Nanobody design against an Acinetobacter polymer-forming cytoskeletal protein

Target sequence, possibly a single domain of the protein: MLNIENNLIIHEKIDQDVTILKGGFLTLHGQITRNLYIQAGGTAVIHGMVVENLYIDPQGTAIVNGMVCKDVLNKGSFSATGMVCGNVINLSKD

Starting nanobody (both chains numbered sequentially, without antibody numbering): EVQLVESGGGLVQPGGSLRLSCAASGRTSSINYMAWFRQAPGQEREFVAGIFLNNDSTLYADSVRGRFTNSRDNSKNTLYLQMNSLRAEDTAVYYCAAPRFNGEVDISKPDDYDYWGQGTLVTVSS

Here is the predicted structure of the unmutated complex.
Amino acid sequence: MLNIENNLIIHEKIDQDVTILKGGFLTLHGQITRNLYIQAGGTAVIHGMVVENLYIDPQGTAIVNGMVCKDVLNKGSFSATGMVCGNVINLSKD
Amino acid sequence: EVQLVESGGGLVQPGGSLRLSCAASGRTSSINYMAWFRQAPGQEREFVAGIFLNNDSTLYADSVRGRFTNSRDNSKNTLYLQMNSLRAEDTAVYYCAAPRFNGEVDISKPDDYDYWGQGTLVTVSS
Repeated sequence: MLNIENNLIIHEKIDQDVTILKGGFLTLHGQITRNLYIQAGGTAVIHGMVVENLYIDPQGTAIVNGMVCKDVLNKGSFSATGMVCGNVINLSKD
Repeated sequence: EVQLVESGGGLVQPGGSLRLSCAASGRTSSINYMAWFRQAPGQEREFVAGIFLNNDSTLYADSVRGRFTNSRDNSKNTLYLQMNSLRAEDTAVYYCAAPRFNGEVDISKPDDYDYWGQGTLVTVSS
């Protein structure tokens, strides 16, 4: 599990699950070969690919301009100009 | 201030192995990520491998994936790069580097790194 709590741009392949912590901001041009988890206060901007699922906690934010190859489970803020190959499941109650 | 010192470079045959070390000293609590870069003659420095110090997660450039392994010792003051299946194109000066994380960091861009070692020469030749 890679935990990101800083503001990073990554062009490389990440061969593990990734969690964006509070204060973390990931701009991904490469590929996450597994799941992406976004905690409260975390942000991801995906130009590349998430091969499995994207999980967004309350107060988490994801913008997908590339691709999520499976599902998005959204309890926070989600937008996409790219593709979600599976389902976008919105569970936000706020 | 952080000081980085590489060692372990040398001459090796194609297909051989070599292990580089990077010793970190000074205010090492100010760094959360360390990387290896390399520079061949007439080329720009290129990202080789990185390691996140909070959980030892690693990243690799595509050109070295499966051949090179980042790790560090239990003291967590020394970073290692195990280089296997070496090729002539791996010949370069290898640098250890770390960013300060005072803003956005592109992990593949040398200009975003604040601390650099002096480099260690790796030559892969028959």

All structures and binding effects here are computed estimates that would need confirming by experiment.

Trial 1 combined N55T, T58S and L59K in the binder's CDR2, and estimated affinity fell far below that of the starting design. N55 had hydrogen-bonded to the backbone of target M1, T58 had grazed target Q16, and L59 had rested against target I14. The variant could not be placed reliably on the target. A charged lysine may have suited the hydrophobic I14 poorly, but it was not tested alone.

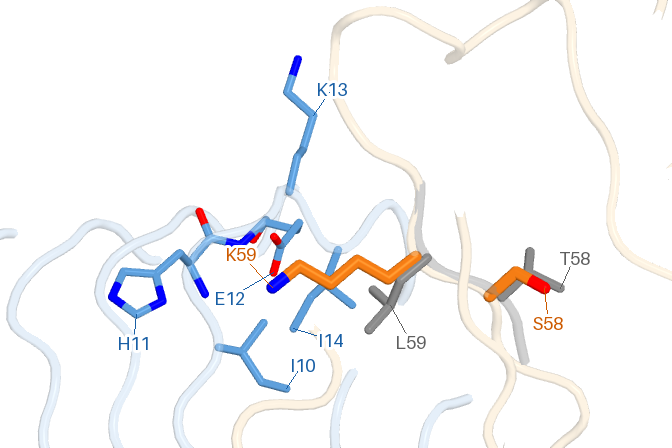
L59K and T58S laid onto the earlier pose near target I10 to I14, with old side chains gray, new ones orange and target residues blue. These views use one predicted model apiece and draw its polar contacts as dashes; the text counts only contacts that most of the models share.

Trial 2 made G103R, D106V and I107R in CDR3, which appeared in the model to compromise binding severely. Binder G103 had only brushed target N7, but D106 had touched target I9 and hydrogen-bonded to H11. Binder I107 had paired its backbone with target I9 while contacting I10 and E12. No dependable pose emerged. Valine cannot make a side-chain hydrogen bond, and arginine put a charge beside I10, so either could have contributed.

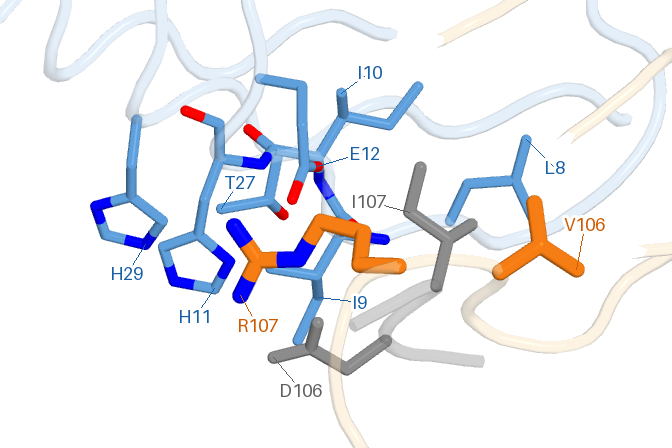
I107R and D106V laid onto the earlier pose, beside target L8 to E12.

Trial 3 introduced S57D, F101L and I107R, and the predicted verdict was a large impairment. In CDR2, S57 had touched target L2 and hydrogen-bonded to Q16, while in CDR3, F101 had covered target N6 and L8. The binding pose was again uncertain. I107R was shared with trial 2, which cast suspicion on it without separating it from the added charge or the lost aromatic ring.

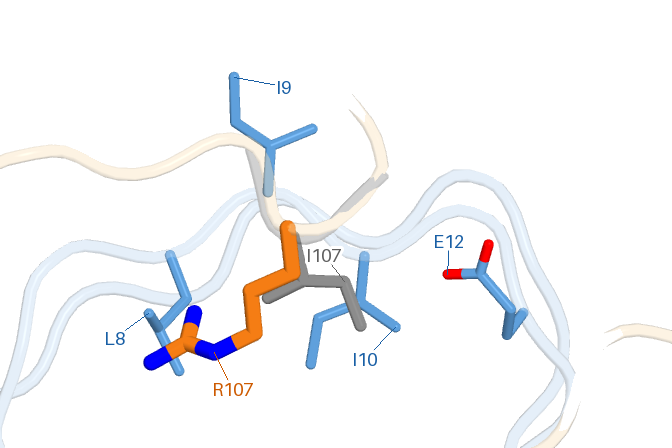
I107R laid onto the earlier pose, near target L8, I9, I10 and E12.

Trial 4 tested N54L, S57Q and V105L, and affinity was estimated to be far lower than that of the best design so far, still the starting one. Binder N54 in CDR2 had hydrogen-bonded to the backbone of target N3, which a leucine side chain cannot do. Binder V105 in CDR3 had paired backbone to backbone with target N7 and I9. Beta-branched valine favors that extended shape more than leucine does, but without a trustworthy pose the cause stayed open.

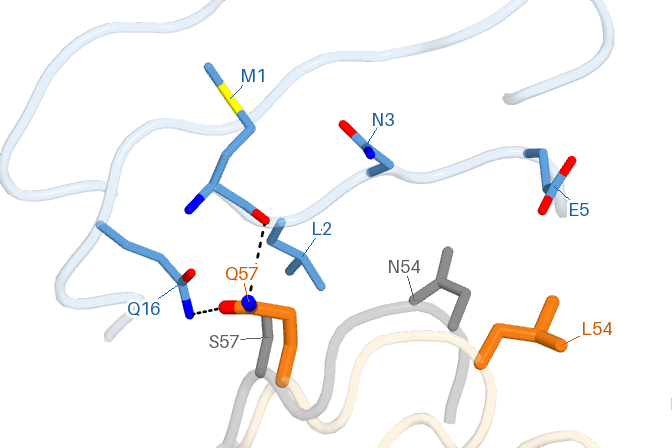
S57Q and N54L near target M1, L2, N3, E5 and Q16.

Trial 5 made N54K, G103I and D106N, which appeared to weaken modelled binding. Binder K54 traded the bond to target N3 for a salt bridge with E5. Binder I103 still only grazed target N7, and N106 kept the contacts with target I9 and H11. Elsewhere, binder F52, N55 and S57 gained contacts, but N55 lost target M1, and framework F47 and CDR2 L59 lost target E12 and I14. Those losses may have outweighed the gains.

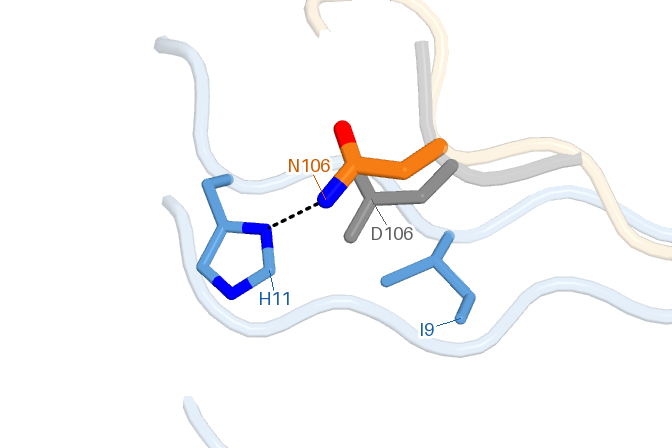
D106N beside target I9 and H11.

Trial 6 introduced N55E alone, and the predicted verdict was improvement. The hydrogen bond from this CDR2 position moved from the backbone of target M1 to that of N3. The longer, charged glutamate plausibly reached a better partner near the start of the target chain. N55E was carried forward in the new best design so far.

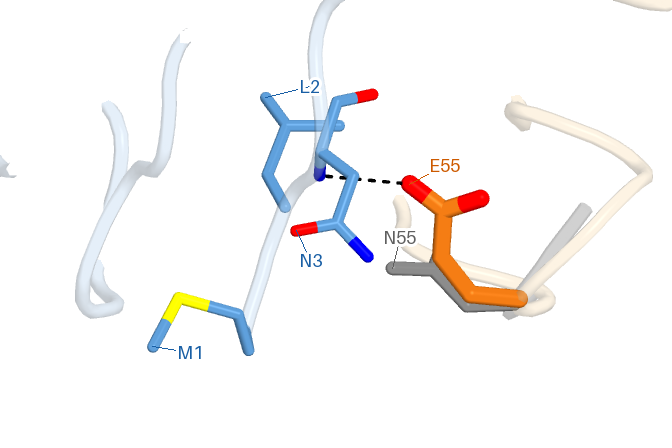
N55E beside target M1, L2 and N3.

Trial 7 combined T58V, F101L and E104V, and estimated affinity dropped far below that of the N55E design. There, binder T58 had made a backbone hydrogen bond to target Q16, F101 had covered target N6 and L8, and E104 in CDR3 had lain along target N7 and I9. No reliable arrangement was found for the variant. As in trial 3, losing the broad ring of F101 was a possible cause, though not an isolated one.

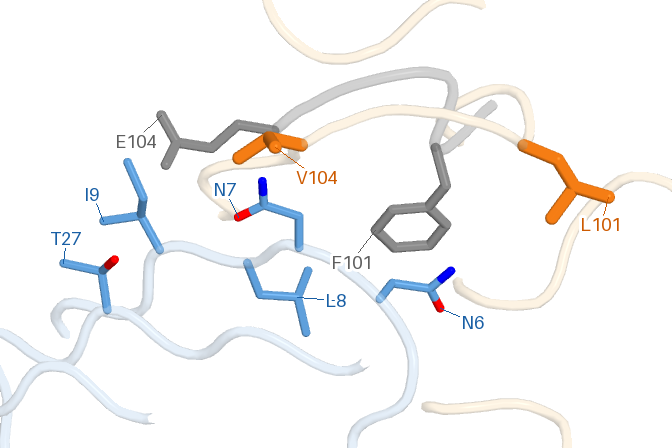
E104V and F101L laid onto the earlier pose, along target N6 to I9.

Trial 8 made N54T, D106A and I107V, which appeared to damage computed binding badly. Binder N54 had by then been hydrogen-bonding to target E5. Alanine at 106 could not keep the bond to target H11, and valine at 107 offered less hydrophobic surface to target I10. The pose was unresolved, so these losses were inferred from chemistry alone.

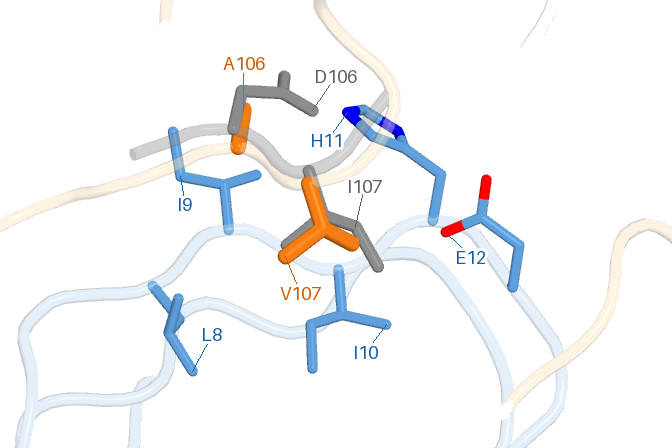
I107V and D106A laid onto the earlier pose, along target L8 to E12.

Trial 9 introduced T58W and L59I, and the predicted verdict was a severe impairment. Binder L59 had nestled against target I10 and I14, next to the backbone bond between binder T58 and target Q16. The model could not settle on a complex. The bulky tryptophan or the differently branched isoleucine may have disturbed this part of CDR2.

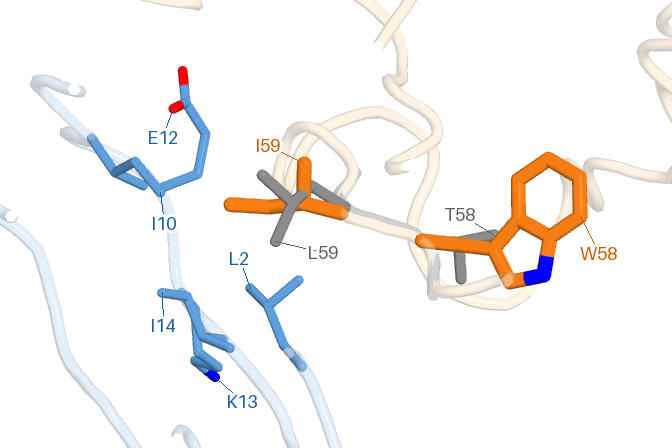
L59I and T58W laid onto the earlier pose, near target L2, I10, E12 and I14.

Trial 10 tested E55S and S108Y, and affinity was estimated to be far below that of the best design so far. Binder E55 had bonded to the backbone of target N3, while S108 in CDR3 had only skimmed target H11 and E12. No convincing pose remained. Serine may have been too short at 55, or tyrosine too large at 108.

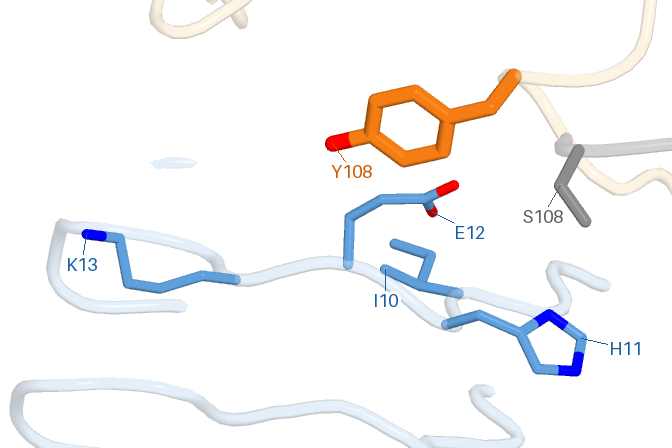
S108Y near target I10, H11, E12 and K13.

Trial 11 made Y33F and S57V, which appeared to boost predicted binding. Position 33 in the binder's CDR1 had no lasting target contact before or after. Binder S57 had touched target L2 and hydrogen-bonded to Q16 and the M1 backbone, whereas V57 simply leaned against Q16. Binder E55 also lost its bond to target N3. The contacts did not explain the gain, and neither change was isolated. Both were carried forward.

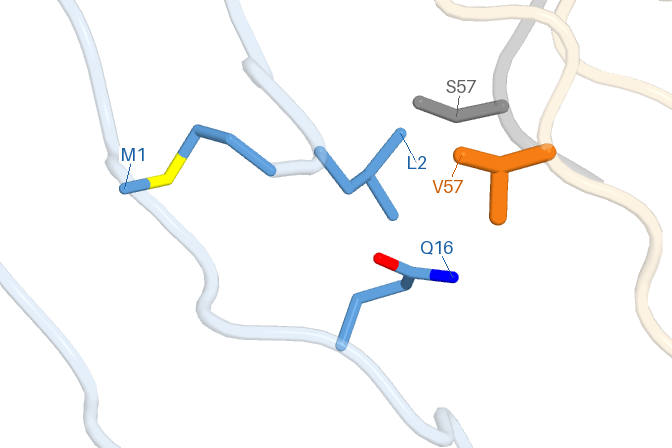
S57V near target M1, L2 and Q16.

Trial 12 introduced N54K and D106E, and the predicted verdict was essentially no change. Neither residue at binder position 54 held a steady target contact here. Binder E106 kept the contact with target I9 and the hydrogen bond to H11, and lay more closely against H11. Binder E55 regained its bond to target N3, while I107 lost target E12. The trial 11 design stayed in place.

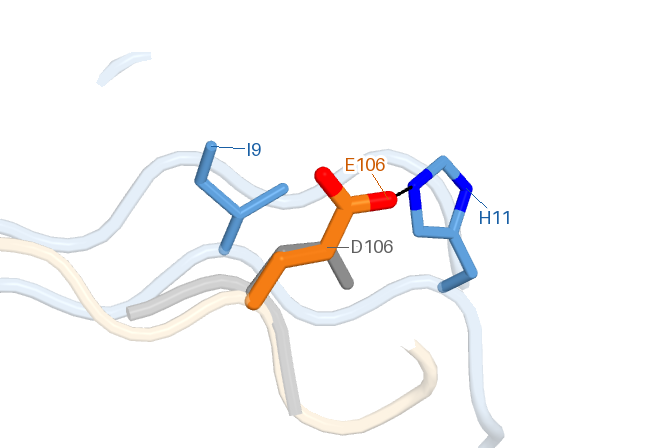
D106E beside target I9 and H11.

Trial 13 combined N32D, N54K and D106E, and estimated affinity was close to that of the best design so far. In CDR1, D32 gave up a faint contact with target N6. Binder K54 now formed a salt bridge with target E5, and the other shifts repeated trial 12. The salt bridge brought no evident net benefit.

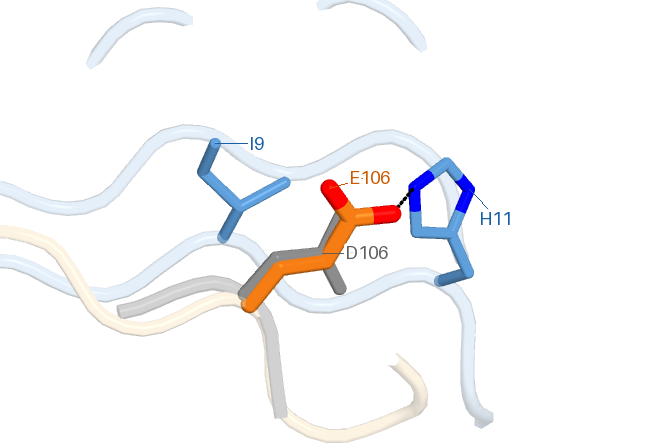
D106E with target I9 and H11.

Trial 14 made N32D alone, which appeared neutral for modelled binding. Aspartate brushed target N6 much as asparagine had, suggesting that this binder position was too peripheral for the charge to matter. Binder E55 again bonded to target N3 and I107 lost target E12. The change was not kept.

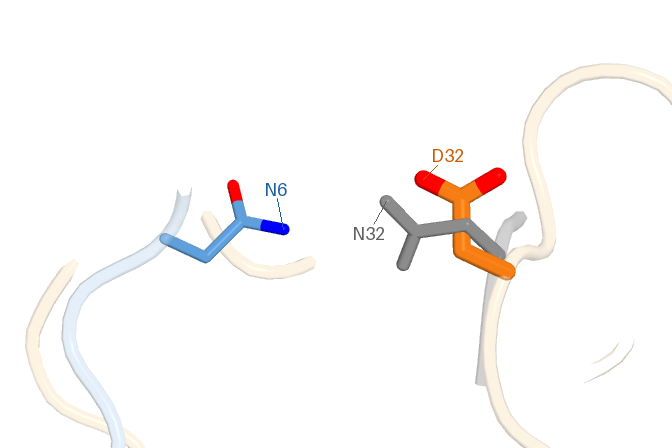
N32D near target N6.

Trial 15 introduced N32Q, E55D and G103E, and the predicted verdict was little or no change. Binder Q32 grazed target E5 and N6, and E103 grazed target N7. Where binder E55 had rested against target L2 and N3, D55 kept L2 and hydrogen-bonded to N3, including its backbone. Binder I107 lost target E12. Either acid seemed acceptable at 55, but none of these changes was kept.

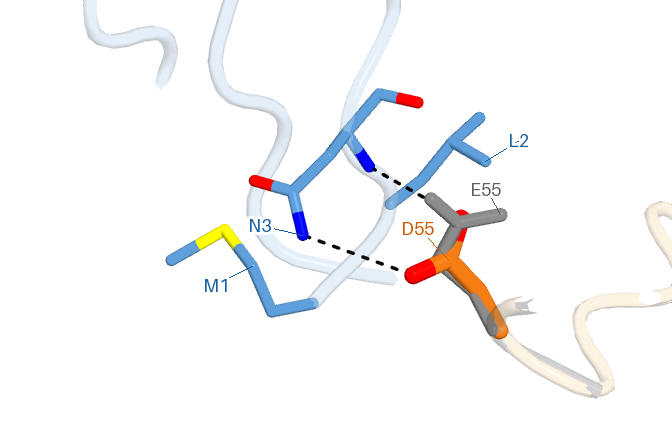
E55D beside target M1, L2 and N3.

Trial 16 tested D106E alone, and affinity was estimated to be about that of the best design so far. The longer side chain added contact with target H11 and preserved the hydrogen bond, while binder I107 slipped off target E12. The two effects may have cancelled, and the trial 11 design remained the reference.

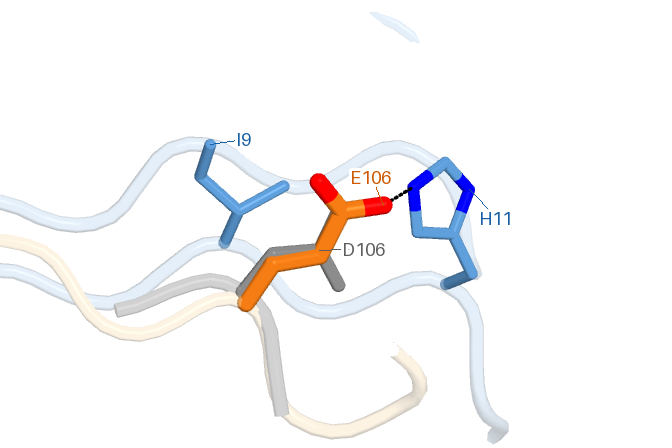
D106E against target I9 and H11.

Trial 17 made S108L, which appeared to compromise predicted binding. Leucine turned a glancing contact into a firmer one with target H11, and binder E55 regained its bond to target N3. However, binder I107 lost target I10, and framework R65 lost its salt bridge to target D15. Extra bulk at 108 may have displaced more valuable contacts, which would also fit the tyrosine variant in trial 10.

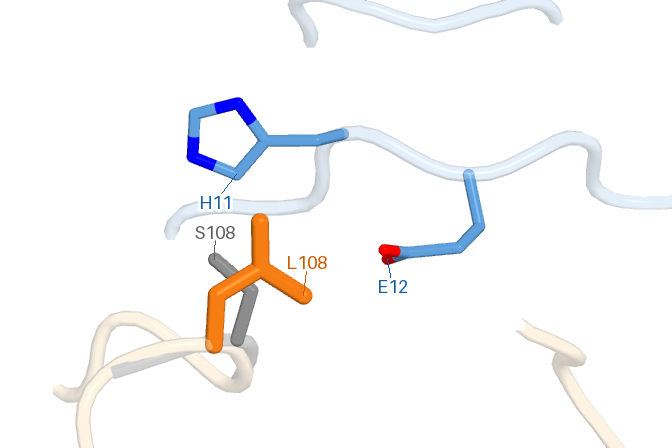
S108L near target H11 and E12.

Trial 18 introduced N54K, P99V and D106E, and the predicted verdict was improvement. Binder K54 formed the salt bridge with target E5, E106 held target I9 and H11, and I107 lost target E12. Position 99 in CDR3 made no steady target contact as proline or valine. Yet P99V was the only difference from the neutral trial 12, so it accounted for the gain in this combination, perhaps by letting the loop adopt a better shape. All three changes were kept.

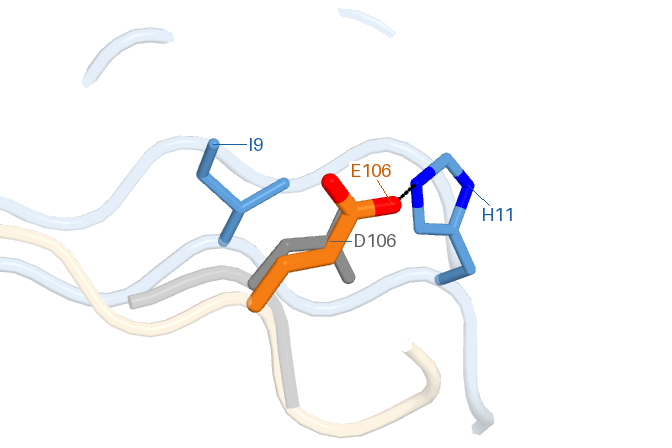
D106E next to target I9 and H11.

The trial 18 design was the best overall, carrying Y33F, N54K, N55E, S57V, P99V and D106E. It had a confidently modelled interface and was predicted to bind far better than the start.

Final nanobody: EVQLVESGGGLVQPGGSLRLSCAASGRTSSINFMAWFRQAPGQEREFVAGIFLKEDVTLYADSVRGRFTNSRDNSKNTLYLQMNSLRAEDTAVYYCAAVRFNGEVEISKPDDYDYWGQGTLVTVSS

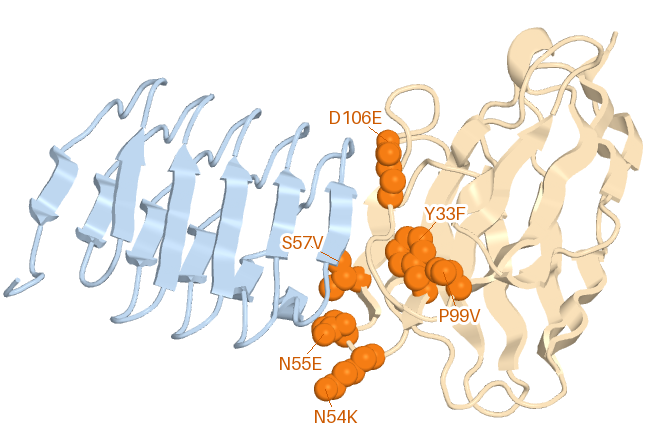
The whole final complex, with the target pale blue, the binder pale orange and side chains that differ from the start as orange spheres.

The predictions favored a binder whose CDR3 ran along the target's N7 to I10 strand, with V105 and I107 pairing through their backbones and E104 lying alongside. Hydrophobic side chains covered the target's nonpolar residues: F52 on L2 and L8, F101 on L8, V57 on L2, L59 on I10 and I14, and I107 on I10. Framework F47 and R65 held target E12 and D15. The favored designs also had an acid at 55 near target L2 and N3, and a hydrogen-bonding side chain at 106 for target H11. Lysine at 54 could pair with target E5, though that alone did not track with improvement, and valine at 99 helped without steady target contact.

The predictions argued against enlarging binder S108. They also disfavored variants that replaced L59, F101, V105 or I107, or made 106 nonpolar, although those changes were only ever tested alongside others.